Researcher: The target is a GNAT family N-acetyltransferase from Acidimicrobiia.

Target sequence: MTEGPPGTPDAELLTAALRTTHTWFEQHSGWAPPDPATLADWAAEDACRAPDECWVTRRGVCPHGLASWQVVLDSLAVEDAARGAGLGPAAPRVGR

Starting minibinder: MSAEERELKLMKAEMHAWILKKMGRMYRRKLKRGEASEAEFEMIMRLKRSRKRLVEELEADARQ

Predicted structure:
Amino acid sequence: MTEGPPGTPDAELLTAALRTTHTWFEQHSGWAPPDPATLADWAAEDACRAPDECWVTRRGVCPHGLASWQVVLDSLAVEDAARGAGLGPAAPRVGR
Amino acid sequence: MSAEERELKLMKAEMHAWILKKMGRMYRRKLKRGEASEAEFEMIMRLKRSRKRLVEELEADARQ
């Protein structure tokens, strides 16, 4: 894959959140991904849920270290290159 | 590829499989009720294509 060079600060934070989320999925079986309409409704308000149902910003990480569903699904769709690939000011958004 | 890079890809491949299984089940239930949407279908297909590429990459690396 040619997407998103590893080693940038945002990429490292993303990777850590994805690792924590992967571990959480292994330890829990009652989760389900939101459908696209629900995800879009949340995103209109810069919001999302993490898999443990914490409310976060659209691209946020919950207090337990889990990535938002938006981040999880975008990362798996490999269309994340536009966000994390460059050296530019990649985090102008308040989605912390 | 590096060991760290390989580990991340394996992790994503597992998450792909778990998520696609749940999404497919949810989508099929909606189809039976006439409630399925193009957006759901497109998300599933996008994830399937991405998983296929990821698995192929991992298989190619494993042959080394």
């Amino acid at each position: 894959m040619t997407e998103g060079p590893p080693g940038t600060p945002d990429a490292e934070l993303l990777t850590a959140a994805l690792r924590t989320t992967h571990t959480w999925f292994e330890q829990h079986s009652g989760w389900a991904p939101p459908d696209p309409a629900t995800l879009a409704d949340w995103a209109a308000e810069d919001a999302c849920r993490a898999p443990d149902e914490c409310w976060v910003t659209r691209r946020g990480v919950c207090p337990h270290g889990l990535a938002s569903w938006q981040v999880v699904l975008d990362s798996l769709a490999v269309e994340d290159a536009a966000r994390g690939a460059g050296l530019g000011p990649a985090a102008p958004r308040v989605g912390r | 590829m590096s060991a760290e890079e390989r580990e991340l890809k394996l992790m994503k491949a597992e998450m792909h499989a778990w998520i696609l299984k749940k999404m497919g089940r949810m989508y099929r239930r909606k189809l039976k009720r006439g409630e399925a949407s193009e957006a759901e279908f497109e998300m599933i297909m996008r994830l399937k294509r991405s998983r296929k590429r990821l698995v192929e990459e991992l298989e190619a690396d494993a042959r080394q």

Modeller: Every structure and binding outcome here is a computed prediction, not a measurement.

Researcher: The first trial makes M15L and I19E in the binder's first helix. M15 rests against target H22, F25 and L76, and I19 against target W31 and W69. What happens?

Modeller: The predicted effect is strongly negative, and the starting design remains the incumbent. No reliable pose emerges. A carboxylate between tryptophans is probably costly, though M15L may share the blame.

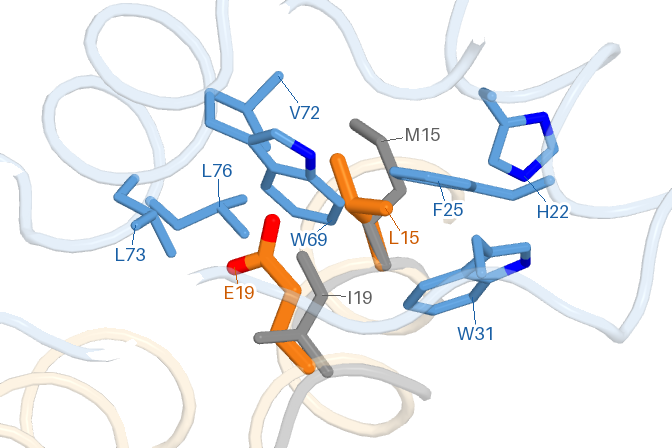
Binder changes M15L and I19E laid onto the earlier pose near target F25, W31 and W69, with old side chains gray, new ones orange and target residues blue. Each close-up shows one of several predicted models, with close polar atoms joined by dashes; the discussion ignores those that don't recur across predictions.

Researcher: What about E40D in the second helix? E40 touches target P36 and sits near the like-charged D35.

Modeller: It comes out ahead in the prediction and becomes the incumbent. D40 stays near D35 but leaves P36, while binder M43 gains P36 and I19 gains target P33. The shorter side chain may let the helices settle closer.

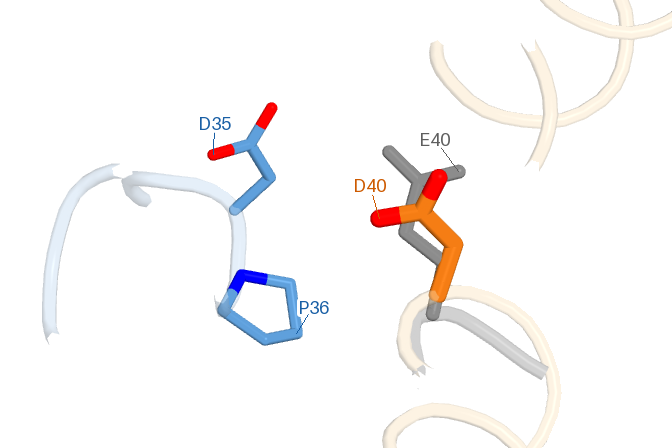
E40D beside target D35 and P36.

Researcher: Next come M11A and K12F. M11 contacts target L18, R19 and H22; K12 touches target L76 and hydrogen-bonds to S75.

Modeller: The pair is predicted to bind more tightly, and both carry forward. A11 keeps only H22, while F12 lies against L18 and L76. Covering two leucines with an aromatic ring plausibly helps, but neither change is tested alone.

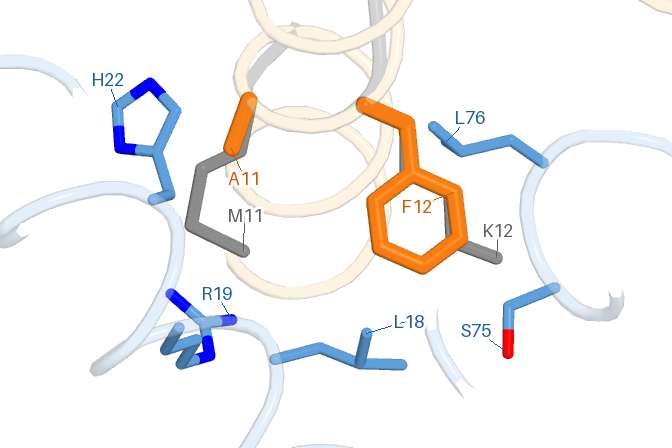
M11A and K12F near target L18, H22 and L76.

Researcher: And S50Y? In the incumbent, S50 hydrogen-bonds to the target's backbone at L76.

Modeller: That is a much poorer predicted binder. Tyrosine touches L76 and A77 but loses the bond, and binder M15 loses L76. The ring is probably too bulky here.

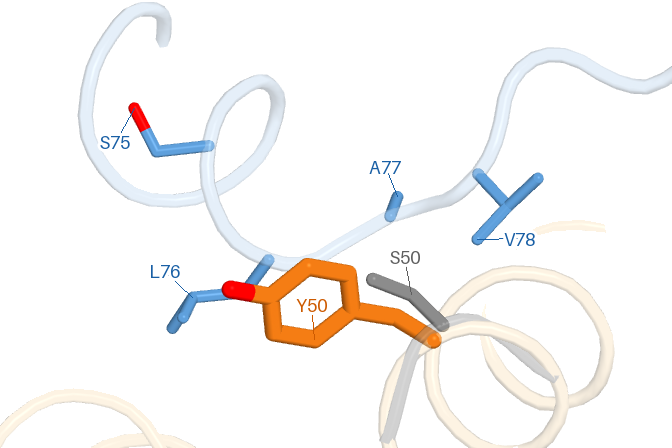
S50Y near target L76 and A77, with the old binder laid onto the new pose.

Researcher: How does K22I fare? K22 lies along target W31 and P33 and hydrogen-bonds to the backbone of S29 and W31.

Modeller: Predicted binding is about the same, so the incumbent stays. Isoleucine contacts W31, A32 and P33, and this nonpolar contact may offset the lost bonds.

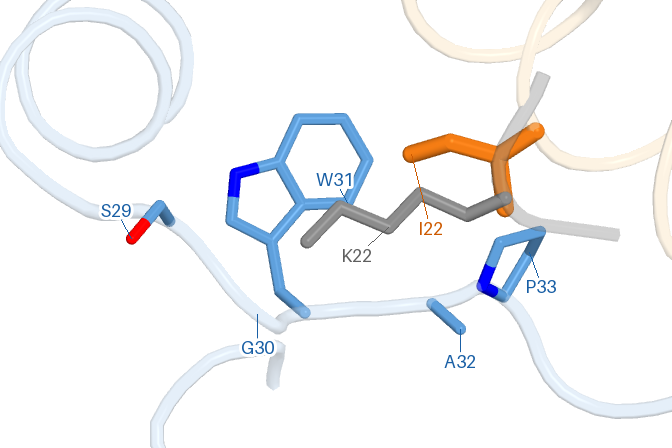
K22I against the target loop from S29 to P33.

Researcher: Now take E4V with I19K. E4 makes a backbone hydrogen bond with target R19, and I19 nestles against target W31, P33 and W69.

Modeller: They are predicted to destabilize the complex severely, leaving no dependable pose. Both charges tried at binder position 19 accompany this result, suggesting it needs a hydrophobic residue, though each has a partner change.

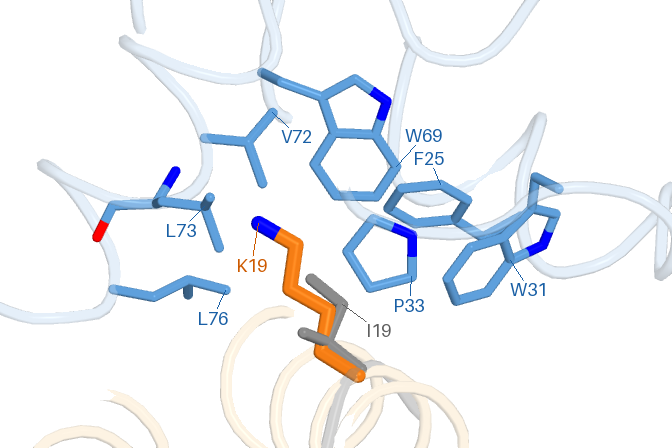
I19K laid onto the earlier pose near target W31, P33 and W69.

Researcher: What does L8F do? L8 touches target T15 and R19.

Modeller: The predicted effect is neutral, and it is not kept. Phenylalanine meets the same two residues, while binder E7 loses its salt bridge to R19. Extra bulk apparently buys little.

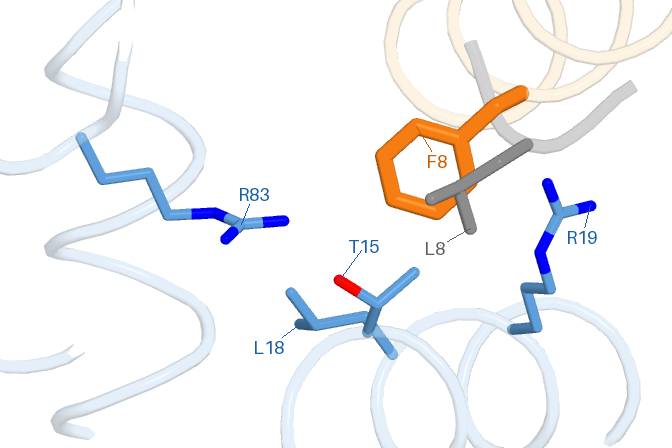
L8F near target T15 and R19.

Researcher: Consider K30L and A39M. K30 forms a salt bridge with target D35, and A39 touches target P36.

Modeller: This variant is predicted to bind more weakly. M39 still meets P36, but L30 has no lasting contact, and binder M26 loses target P33. Losing the charge pair is one likely cause.

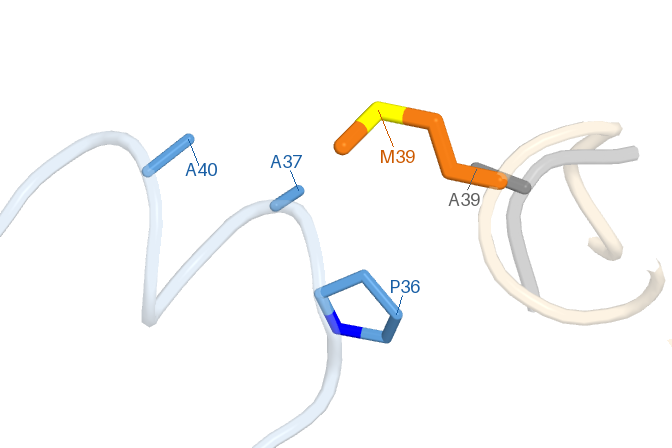
A39M near target P36 and A37.

Researcher: And H16Q with K52R? H16 touches target L76 and hydrogen-bonds to its backbone; K52 has no stable target contact.

Modeller: Together they make a better predicted binder, the new incumbent. Q16 keeps both interactions, R52 still has none, and a few contacts disappear elsewhere. The contacts don't explain the gain.

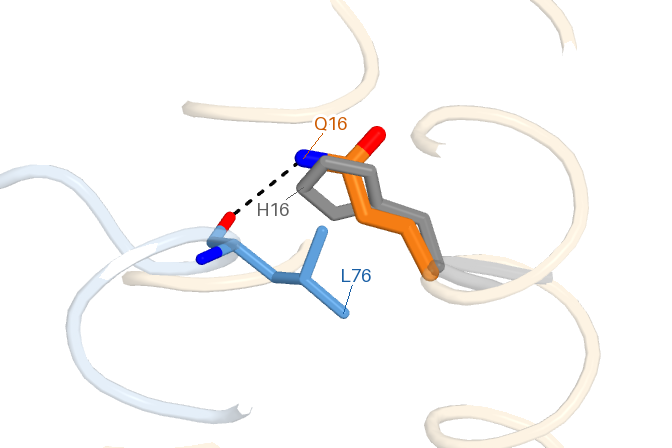
H16Q beside target L76.

Researcher: What about Q16L and K22L? Q16 bonds to the target's backbone at L76, and K22 at S29 and W31.

Modeller: They come out far behind in the prediction, without a credible pose. Neither leucine side chain can make those hydrogen bonds. Since K22I is tolerated, I suspect Q16L more, although leucine at 22 may fit differently.

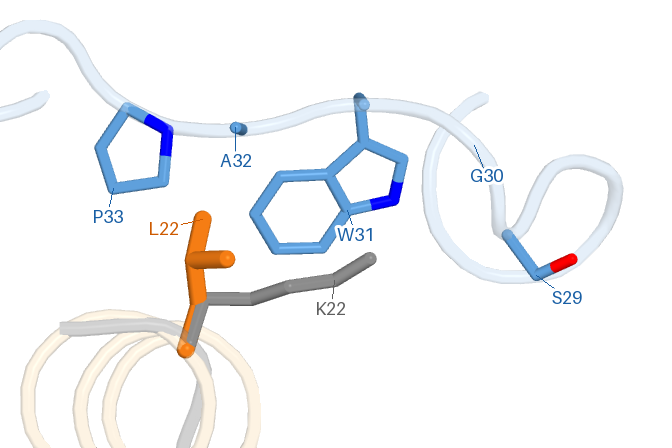
K22L laid onto the earlier pose near target S29, W31 and P33.

Researcher: Next are F12E and E14D. F12 covers target L18 and L76; E14 hydrogen-bonds to target H22, near the like-charged E26.

Modeller: The pair is predicted to bind far more weakly. The pose shifts, E12 retains only L76, and D14 makes no lasting contact. Charge probably suits the leucines poorly, and aspartate may be too short to reach H22.

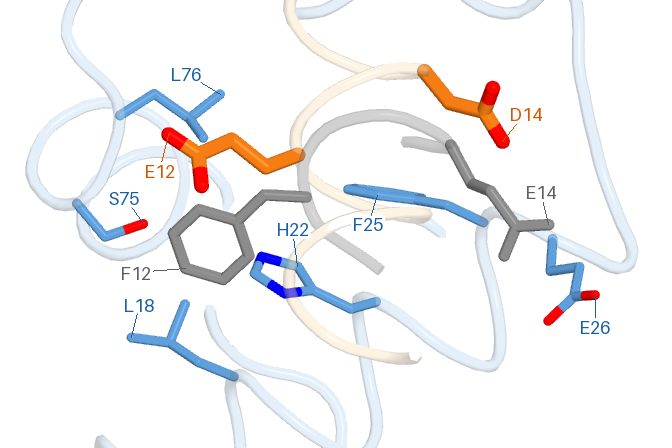
F12E and E14D near target L18, H22 and L76.

Researcher: Suppose L8F returns with E14R. L8 contacts target T15 and R19, and E14 has its bond to target H22.

Modeller: The predicted effect is negative. F8 keeps both contacts, but R14 only grazes H22. As L8F alone is neutral on an earlier incumbent, E14R is the likelier cause. The bond seems to matter more than relieving repulsion from E26.

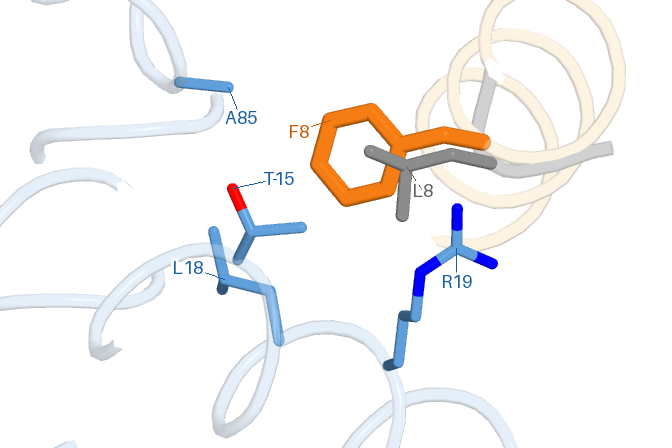
L8F near target T15, L18 and R19.

Researcher: How about F12L alone, replacing the ring against target L18 and L76?

Modeller: It comes out roughly level in the prediction, so F12 stays. Leucine reaches both residues, which suggests that hydrophobic cover matters more than aromaticity.

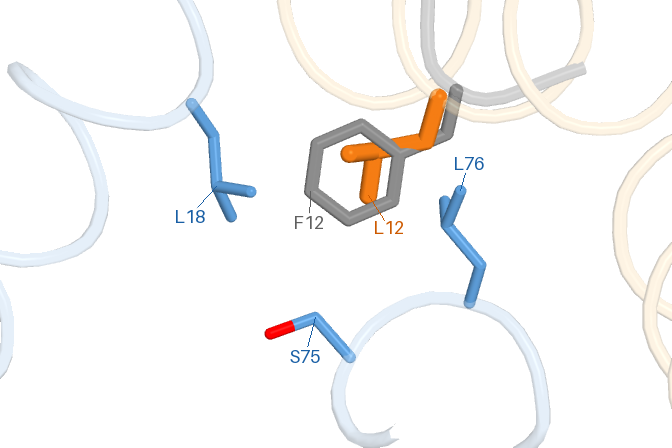
F12L beside target L18 and L76.

Researcher: What of Q16G with K30E? Q16 bonds to the backbone of target L76, and K30 pairs with target D35.

Modeller: The result is a poorer predicted binder. G16 hardly reaches L76, and E30 has no steady partner. Either lost interaction could be responsible, and glycine may also loosen the helix.

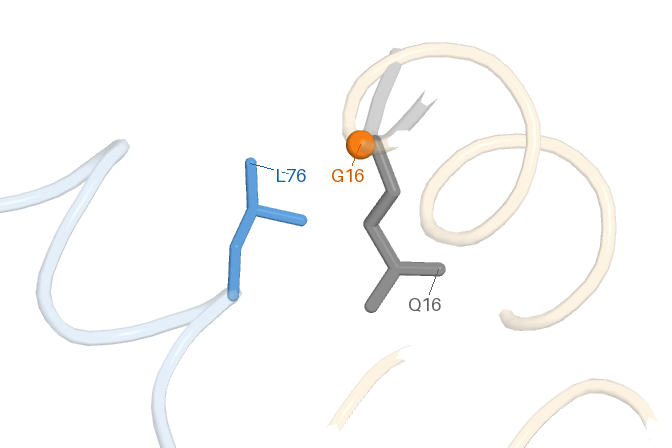
Q16G beside target L76.

Researcher: Then there are E14D and M15I. E14 bonds to target H22, and M15 sits against target H22, F25 and L76.

Modeller: These are predicted to destabilize the complex greatly. D14 loses the bond yet stays near target E26. I15 keeps the same three neighbours, though its branched shape may fit them less well. The two effects can't be separated.

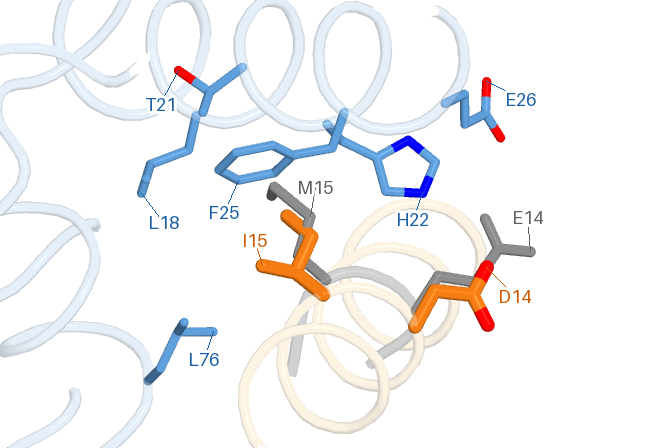
E14D and M15I near target H22, F25, E26 and L76.

Researcher: And A11I with R46M? A11 touches target H22, and R46 hydrogen-bonds to the target's backbone at A77.

Modeller: Predicted binding is essentially unchanged, and the incumbent holds. I11 adds target R19, M46 lies along target A77, V78 and E79, and binder E7 regains its salt bridge to R19. These gains may balance the lost bond.

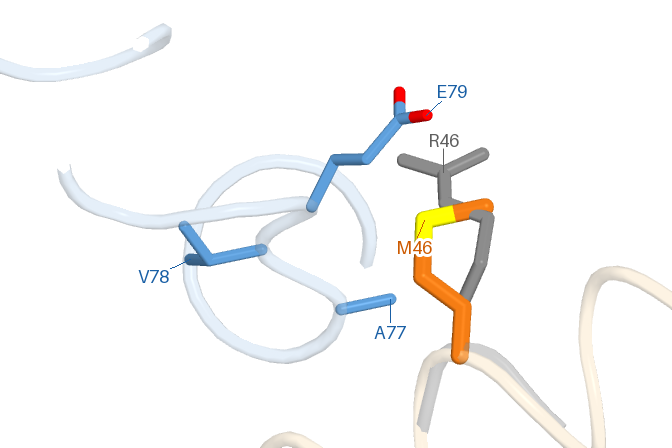
R46M beside target A77, V78 and E79.

Researcher: What happens with M15L and S50A? M15 meets target H22, F25 and L76; S50 now touches target A77 and bonds to the backbone of V78.

Modeller: The variant falls far behind in the prediction. L15 trades L76 for target V72, and A50 touches only target S75. Every replacement of M15 accompanies a large loss, hinting that its flexible chain fits best, but the missing serine hydroxyl could also matter.

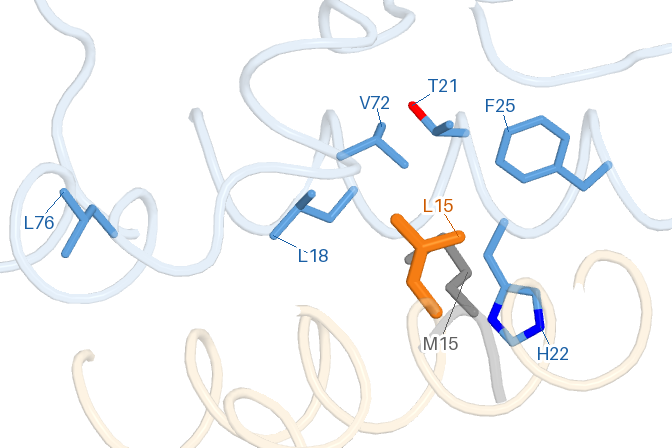
M15L near target H22, F25, V72 and L76.

Researcher: Which design is best overall?

Modeller: The one carrying M11A, K12F, H16Q, E40D and K52R, which is predicted to bind far more tightly than the start, with a confidently modelled interface.

Final sequence: MSAEERELKLAFAEMQAWILKKMGRMYRRKLKRGEASEADFEMIMRLKRSRRRLVEELEADARQ

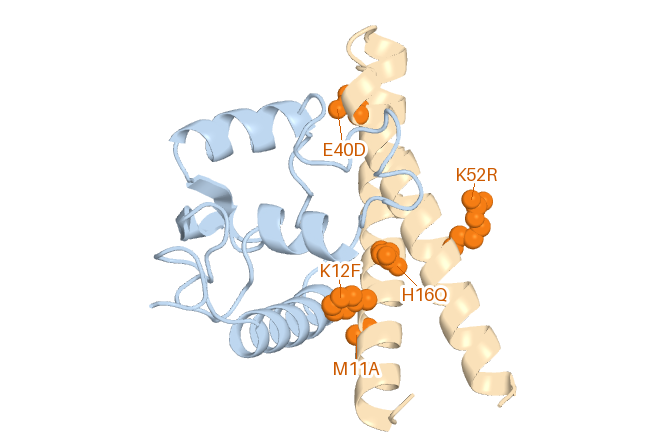
The final complex, with the target pale blue, the binder pale orange and side chains that differ from the start as orange spheres.

Researcher: So what does this target want from a binder?

Modeller: The predictions favor a hydrophobic face on the first helix: phenylalanine or leucine at 12 against target L18 and L76, methionine at 15 against F25, and isoleucine at 19 against W31 and W69. Binder W18 also covers target F25 and W31, but is never varied.

Around that face, they favor binder E14 bonding to target H22, Q16 to the backbone of L76, and K30 pairing with D35. On the second helix, they prefer aspartate to glutamate at 40 and a small serine at 50. Binder positions 8, 11, 22 and 46 appear more tolerant.

They disfavor charge at 12 or 19, branched replacements at 15, bulk at 50, and losing the polar contacts at 14, 16 and 30. Most of these lessons rest on paired changes, so they remain inferences.